Substitutions in an antibody Fv modelled against a bacterial peptidase M15A domain

The starting design was an antibody Fv of 227 residues, modelled against a bacterial peptidase M15A C-terminal domain-containing protein. All structures and outcomes here were computed rather than measured, with each effect resting on an assessment of the predicted interface.

Target sequence: MYKYFKESELKNLDPKLCKMLDKARGFASVPFKITSGYRTPEKNKDVGGVKDSSHTQGLAVDLLVRDSTSGGKILLGLAKAGFKRFGFYKDGHIHVDIDKEKPSPCYWIK

Starting design: VH: EVQLVESGGGLVQPGGSLRLSCAASGFDFSYAEMHWVRQAPGKGLEWVASIIVNEGFTYYADSVKGRFTISADTSKNTAYLQMNSLRAEDTAVYYCARESDDNQIRLDYWGQGTLVTVSS VL: DIQMTQSPSSLSASVGDRVTITCRASQSVYIYLAWYQQKPGKAPKLLIYSATTLQSGVPSRFSGSRSGTDFTLTISSLQPEDFATYYCQQVKSLLWTFGQGTKVEIK

Predicted starting complex, target first:
Amino acid sequence: MYKYFKESELKNLDPKLCKMLDKARGFASVPFKITSGYRTPEKNKDVGGVKDSSHTQGLAVDLLVRDSTSGGKILLGLAKAGFKRFGFYKDGHIHVDIDKEKPSPCYWIK
Amino acid sequence: EVQLVESGGGLVQPGGSLRLSCAASGFDFSYAEMHWVRQAPGKGLEWVASIIVNEGFTYYADSVKGRFTISADTSKNTAYLQMNSLRAEDTAVYYCARESDDNQIRLDYWGQGTLVTVSS
Amino acid sequence: DIQMTQSPSSLSASVGDRVTITCRASQSVYIYLAWYQQKPGKAPKLLIYSATTLQSGVPSRFSGSRSGTDFTLTISSLQPEDFATYYCQQVKSLLWTFGQGTKVEIK
Repeated sequence: MYKYFKESELKNLDPKLCKMLDKARGFASVPFKITSGYRTPEKNKDVGGVKDSSHTQGLAVDLLVRDSTSGGKILLGLAKAGFKRFGFYKDGHIHVDIDKEKPSPCYWIK
Repeated sequence: EVQLVESGGGLVQPGGSLRLSCAASGFDFSYAEMHWVRQAPGKGLEWVASIIVNEGFTYYADSVKGRFTISADTSKNTAYLQMNSLRAEDTAVYYCARESDDNQIRLDYWGQGTLVTVSS
Repeated sequence: DIQMTQSPSSLSASVGDRVTITCRASQSVYIYLAWYQQKPGKAPKLLIYSATTLQSGVPSRFSGSRSGTDFTLTISSLQPEDFATYYCQQVKSLLWTFGQGTKVEIK
């Protein structure tokens, strides 16, 4: 179905998000490792997610950033694919989502 | 089940070359992320190299970069480590290992290793 | 590179003892840390991944914990078969690194 992702990696994600991820991966030319995608409300609470997290709606993923160069390529690929909402986490993840109910464009650092 | 069998180790002189093989079975090798880890006699574990088989991305420890090349052949379900310009400090048991297939990053299966001895 | 400093280098303990091995990362690896057990002449065996998650088939006396960049492997009641060398490994960066190992000897 998608060029760069197994179906199991994209389970319960919005189809538009999946298409955008596939395009972003193509633009970035580096591996994407999805460390968090869809979360049940229970799982979201367990990991400290906010009540209306985009993850609980299948609208978000967290991608592992393993070094600064690959992180830059991931970011540029995501932006080129049309993502407009970015979370940067000191623990080494980039969050992206397509949640229309939230401010866009924007980024945050946590 | 999942099996990883290394081969190709042996005695080689400094400056020489050797190619190690890791024959894999019991999982979908084309989506595999394969690693080489070595252990010098009496010493600890040292990560050497990795490959994402279907995408061809490769990564190397600084100690081997430029001298070693990791590769894979999906038609043979086999990963390789081409070792050039070998040095005495490359003497070790070389393990191949598989990265887990569930994005929960870990080396969940290991081969039994093959010994490489670099000596005059 | 991310250095993993493991301590102690070796220890001796009796069957039934609680054993604690620590590993410190030189910078944040978040939860991307694994623990391995290696017996003489054998390949390493995975015990714990994601800092605290027990690998399937591993006895429940093994547990892992994280506090910032400090990681701990605990064996709650040491058994004779737990004689081995234990390694931590960070898997956060593209350049994976192991701790130097902790040899556990049974008195």

Residues are numbered sequentially along each chain, not by an antibody scheme. HC and LC mark the binder's heavy and light chains, and residues without either label belong to the target.

The Fv sat mostly on target loops. HC Glu33 and HC Glu99 formed salt bridges with Lys33, and HC Glu55 formed one with the helical Arg25. HC Tyr31 lay against Lys6, while HC Ile52 and HC Phe57 covered Pro31. LC Tyr30 and LC Tyr32 rested on Asp91 and Leu64, and CDR-L3 ran alongside Val65 and Arg66, hydrogen bonding largely through its backbone.

When LC S28D was made in the starting design, the binder was predicted to bind far worse. LC Ser28, in CDR-L1, had no steady target contact, and the variant could not be placed on the target with confidence. The new negative charge may have been unwelcome near Asp91, but the contacts did not explain the loss. The serine stayed.

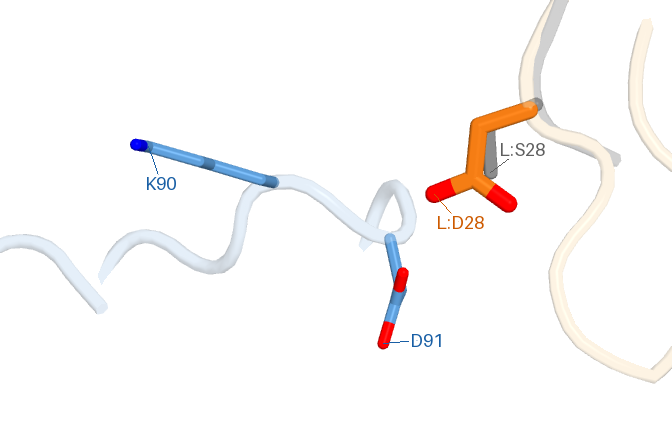
LC S28D laid onto the earlier design's pose near Lys90 and Asp91, with the old side chain gray, the new one orange and target residues blue, as in all close-ups. Here and below, any dashes link polar atoms that lie close in one sampled model; a bond that most other predictions lack is treated as absent in the text.

In this binder, HC E55D boosted predicted binding. Both acids at this CDR-H2 position formed a salt bridge with Arg25, although HC Phe57 lost its packing against Arg25 and Ser29 after the change. Aspartate is shorter by one methylene group, so it may have held the same charge pair with less flexibility. This became the best design so far.

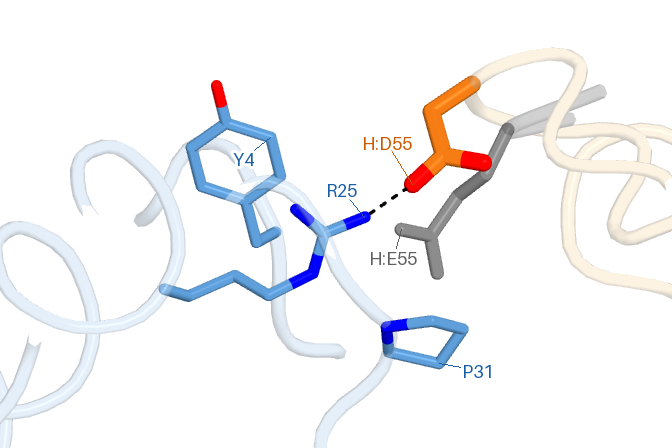
HC E55D with the target's Tyr4, Arg25 and Pro31.

The modelled grip of the LC S93E variant on the target loosened sharply. LC Ser93, in CDR-L3, had hydrogen bonded to Arg66 through its backbone, and with glutamate no reliable binding mode emerged. An acid beside an arginine can look attractive, but a backbone bond depends on the shape of the loop, which the longer, charged side chain may have disturbed. The substitution was dropped.

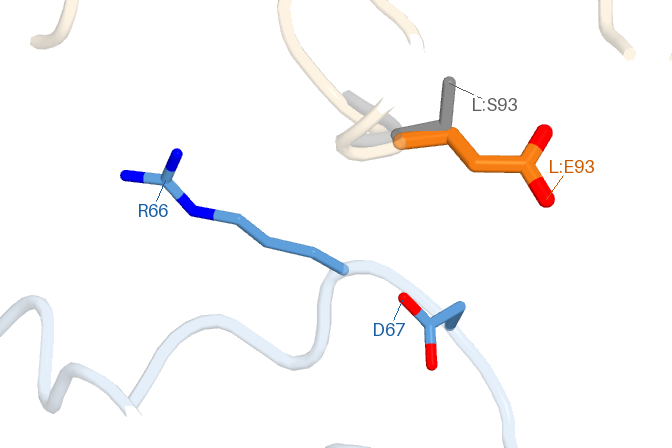
LC S93E with the target's Arg66 and Asp67.

As a variant of the best design so far, HC F57Y was predicted to be an equally effective binder. Either ring in CDR-H2 lay against Val30 and Pro31, suggesting that the added hydroxyl mattered little on this nonpolar patch. Elsewhere, HC Asn54 gained a hydrogen bond to the Lys3 backbone and LC Tyr32 reached Thr35, without net benefit. Phenylalanine was retained.

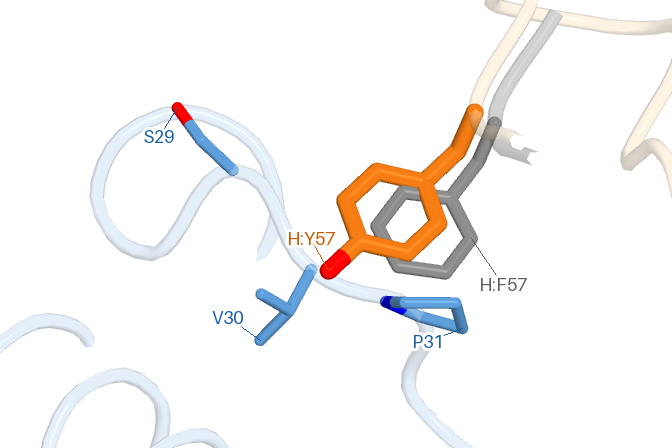
HC F57Y with the target's Ser29, Val30 and Pro31.

Predicted binding strength for HC N103L seemed level with the best design so far. HC Asn103, in CDR-H3, had hydrogen bonded to Glu9 and the Ile34 backbone, whereas leucine packed against Glu9, Ile34, Thr35 and Ser36. HC Asp101 gained a backbone hydrogen bond to Ser8 and LC Tyr32 met Thr35, but HC Glu33 came close to the like-charged Glu9. Gains and losses apparently balanced, and leucine was not adopted.

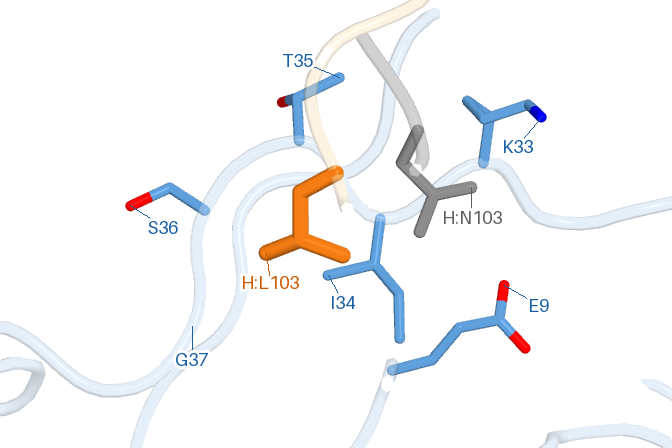
HC N103L with the target's Glu9 and the stretch from Lys33 to Gly37.

The double mutant LC K92D+W96E showed greatly diminished binding in the prediction. In CDR-L3, LC Lys92 had lain against Leu64 and hydrogen bonded to the Val65 backbone and, through its own backbone, to Arg66. LC Trp96 had only grazed Arg66. The variant had no dependable placement. Reversing a charge could have broken contacts, and removing a large ring could have unsettled the loop, but neither substitution could be blamed alone. Both were discarded.

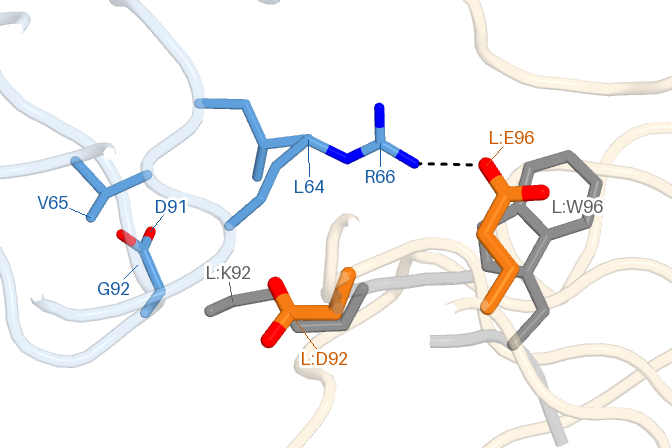
LC K92D+W96E with the target's Leu64, Val65, Arg66, Asp91 and Gly92.

With HC N103D, the binder was expected to bind worse. The asparagine's hydrogen bonds to Glu9 and the Ile34 backbone gave way to packing on Thr35 alone, and LC Tyr32 lost contact with His93. Aspartate has nearly the shape of asparagine, but its charged side chain cannot donate hydrogen bonds and would probably be repelled by Glu9. Unlike leucine, it offered little nonpolar surface in exchange, and it was not kept.

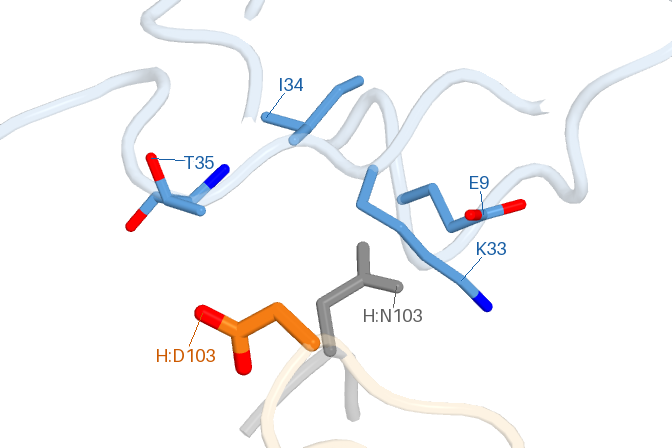
HC N103D with the target's Glu9, Lys33, Ile34 and Thr35.

HC D55Y reduced this binder's predicted binding severely. The aspartate had paired with Arg25, and with tyrosine the model found no convincing way to seat the Fv. A bulky neutral ring cannot make that salt bridge, so lost charge, crowding or both were plausible causes. Aspartate remained.

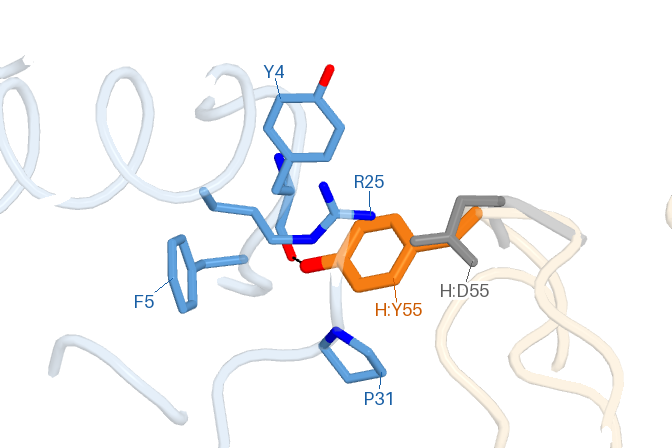
HC D55Y with the target's Tyr4, Phe5, Arg25 and Pro31.

The computed grip of the HC N54H+N103Y variant tightened. HC Asn54, in CDR-H2, had only brushed Lys3 and Tyr4, whereas histidine packed against Tyr4 and hydrogen bonded to its backbone. HC Tyr103 exchanged the asparagine's hydrogen bonds for one to the Glu9 backbone and spread across Ile34, Thr35, Ser36 and Gly37. Both rings combine a flat surface with a polar group, which suits exposed loops, but this design alone could not divide the credit. The pair was carried forward in the new best design so far.

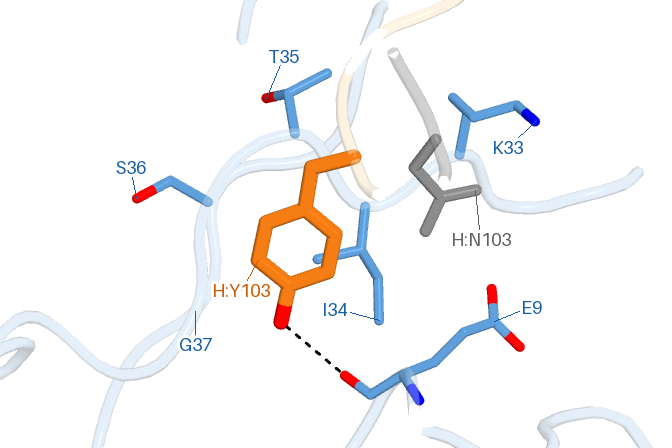
HC N103Y with the target's Glu9 and the stretch from Lys33 to Gly37.

Built on that design, HC E99Q was predicted to be about as effective a binder. The CDR-H3 glutamate had formed a salt bridge with Lys33, which glutamine scarcely reached. HC Glu33 also lost its bridge to Lys33, while the backbone of HC Asp102 gained a hydrogen bond to it. These charge pairs therefore seemed dispensable, perhaps because the new bond compensated. With no gain, glutamate stayed.

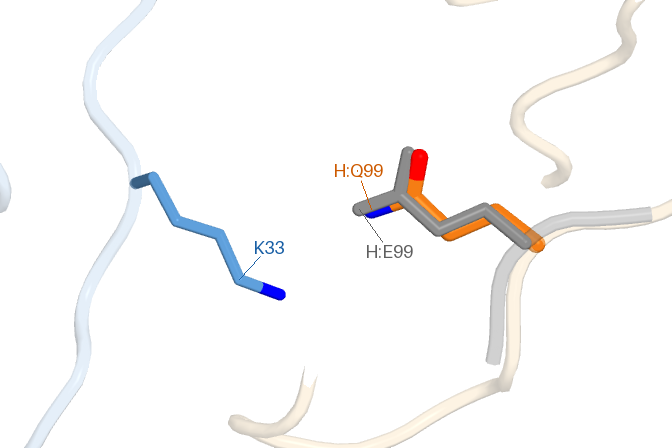
HC E99Q with the target's Lys33.

Modelled binding strength for LC S93Q seemed far lower than for the best design so far. LC Ser93 made only marginal contact with Arg66 in that design, yet glutamine left the complex without a trustworthy arrangement. Since neutral glutamine and charged glutamate both fared badly, side-chain size or loop shape was a likelier cause than charge. Serine was kept.

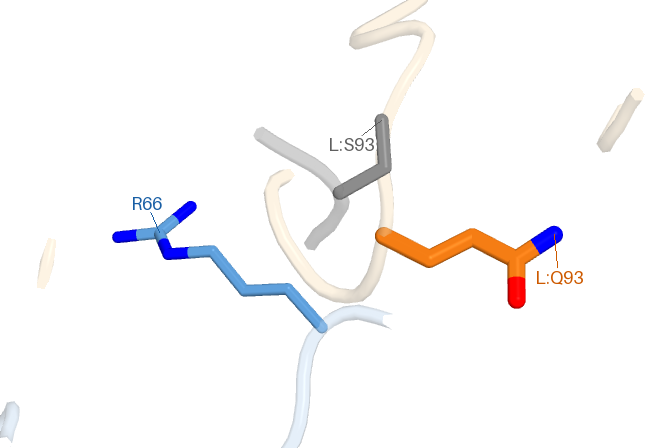
LC S93Q with the target's Arg66.

In the mutant HC Y103N, predicted target binding was preserved. The tyrosine's broad coverage disappeared, but the restored asparagine hydrogen bonded to Glu9 and the Ile34 backbone and packed against Glu9 and Lys33. LC Ser93 also regained its backbone bond to Arg66. Because HC His54 was still present, this reversal suggested that histidine had supplied most of the pair's benefit. The best design so far kept its tyrosine.

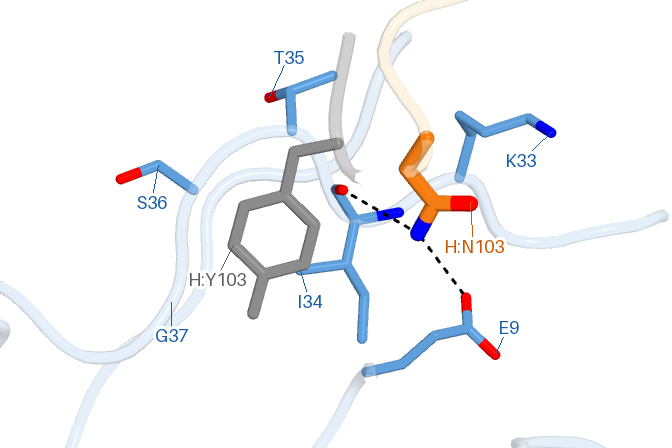
HC Y103N with the target's Glu9 and the stretch from Lys33 to Gly37.

When HC D101S was made, the binder was expected to bind about equally well. The CDR-H3 aspartate had been at the fringe of Lys6, and serine was just as loosely associated with Lys6 and Ser8. An acid that is merely near a lysine may contribute little, which would explain why its removal went unnoticed. The substitution was not taken up.

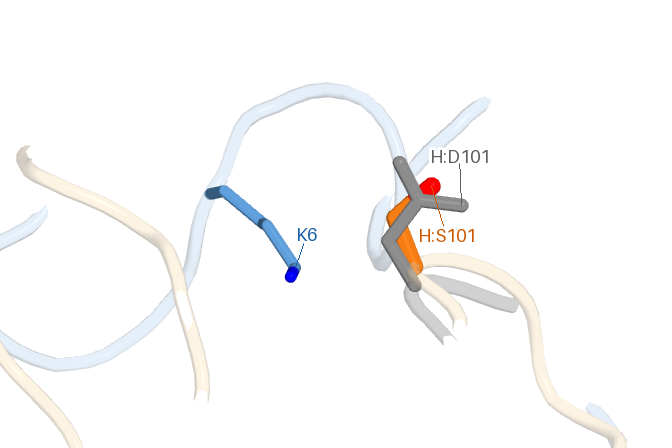
HC D101S with the target's Lys6.

Together, HC D55S+LC V91G reduced predicted binding drastically. HC Asp55 had packed against Tyr4 and paired with Arg25, while the backbone of LC Val91, in CDR-L3, had hydrogen bonded to Arg66. No credible complex was obtained. Serine removed the charge, as tyrosine had earlier, but glycine could also have made CDR-L3 too flexible. Their effects could not be separated, and neither was retained.

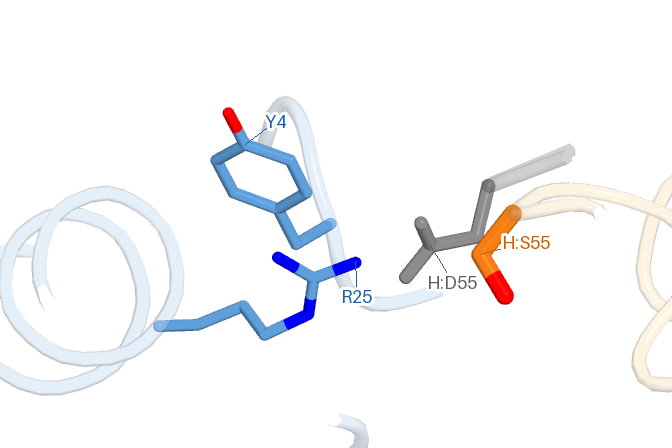
HC D55S with the target's Tyr4 and Arg25.

The predicted grip of the LC L94Y variant on the target tightened. Leucine at this CDR-L3 position had packed only against Arg66. Tyrosine kept that contact, extended over Asp67 and the helical Ser70, and hydrogen bonded to Ser70, while LC Ser93 recovered its backbone bond to Arg66. A longer ring with a polar tip probably suited this polar surface better than a hydrocarbon did. This became the best design so far.

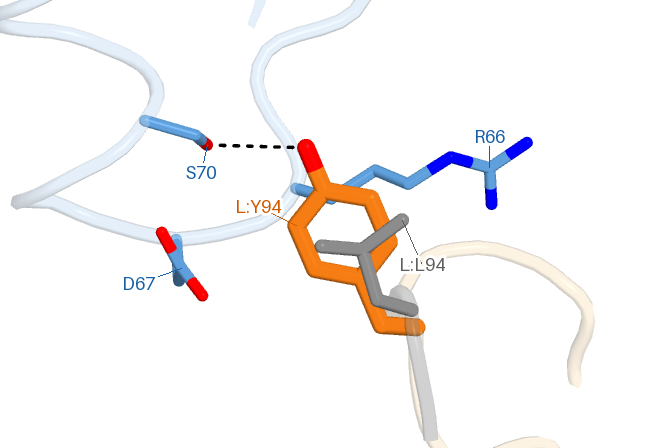
LC L94Y with the target's Arg66, Asp67 and Ser70.

As a variant of that design, LC Y30H was computed to be an equally effective binder. The CDR-L1 tyrosine had lain against Asp91 and His93. Histidine packed against Asp91 and hydrogen bonded to it, but no longer reached His93, and LC Tyr32 lost its hydrogen bond to His93. One polar contact seemed to have been traded for another, and tyrosine stayed.

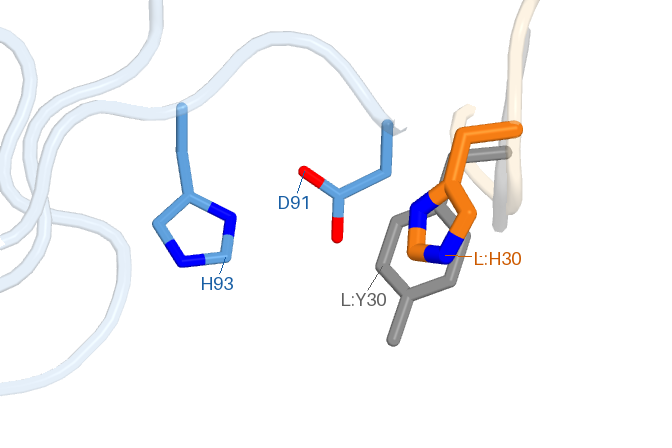
LC Y30H with the target's Asp91 and His93.

Predicted binding strength for HC Y31W seemed higher than for the best design so far. Tyrosine in CDR-H1 had rested on Lys6 alone, whereas tryptophan covered Tyr4, Phe5 and Lys6. Its larger ring system probably buried more of this aromatic stretch near the target's N terminus. The substitution was kept.

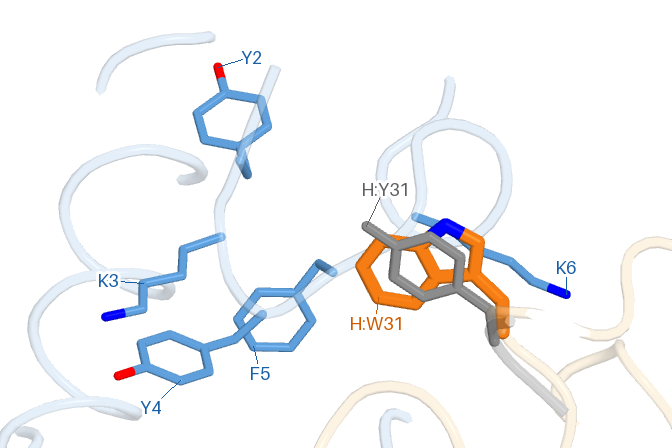
HC Y31W with the target's Tyr2, Lys3, Tyr4, Phe5 and Lys6.

The best design overall thus carried HC Y31W+N54H+E55D+N103Y and LC L94Y. It was predicted to bind far better than the starting design, and its interface was modelled with confidence.

Final design: VH: EVQLVESGGGLVQPGGSLRLSCAASGFDFSWAEMHWVRQAPGKGLEWVASIIVHDGFTYYADSVKGRFTISADTSKNTAYLQMNSLRAEDTAVYYCARESDDYQIRLDYWGQGTLVTVSS VL: DIQMTQSPSSLSASVGDRVTITCRASQSVYIYLAWYQQKPGKAPKLLIYSATTLQSGVPSRFSGSRSGTDFTLTISSLQPEDFATYYCQQVKSYLWTFGQGTKVEIK

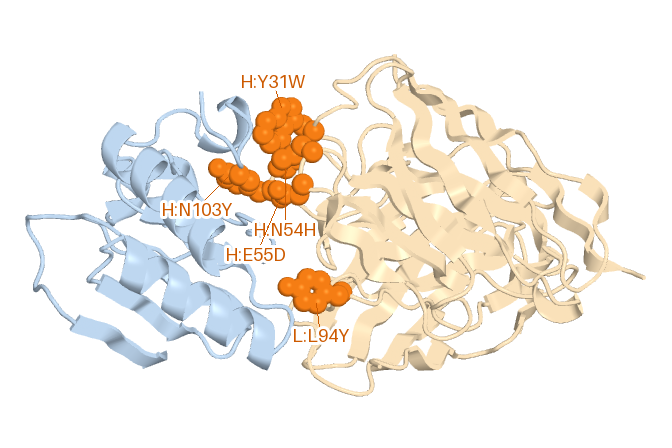
The whole final complex, with the target pale blue, the binder pale orange and side chains that differ from the start as orange spheres.

Against this target, the predictions favored rings that extended contact over its loops: tryptophan at HC 31 across Tyr4 to Lys6, histidine at HC 54 bonding to the Tyr4 backbone, and tyrosine at LC 94 reaching from Arg66 to Ser70. They also favored an acid at HC 55 facing Arg25, preferably the shorter aspartate. The rest of CDR-L3 was best left as it began, with a small serine at LC 93 and with LC Val91 and LC Lys92 bonding to the Val65 and Arg66 stretch, although those two were only changed alongside other residues.

Other positions allowed more choice. Phenylalanine or tyrosine served at HC 57 over Val30 and Pro31, tyrosine or histidine at LC 30 beside Asp91, and asparagine, leucine or tyrosine at HC 103. The acids at HC 99 and HC 101 could each be neutralized without predicted cost. The changes to avoid were aspartate at HC 103 near Glu9 or at LC 28, a long side chain at LC 93, and a bulky neutral residue in place of the acid that met Arg25.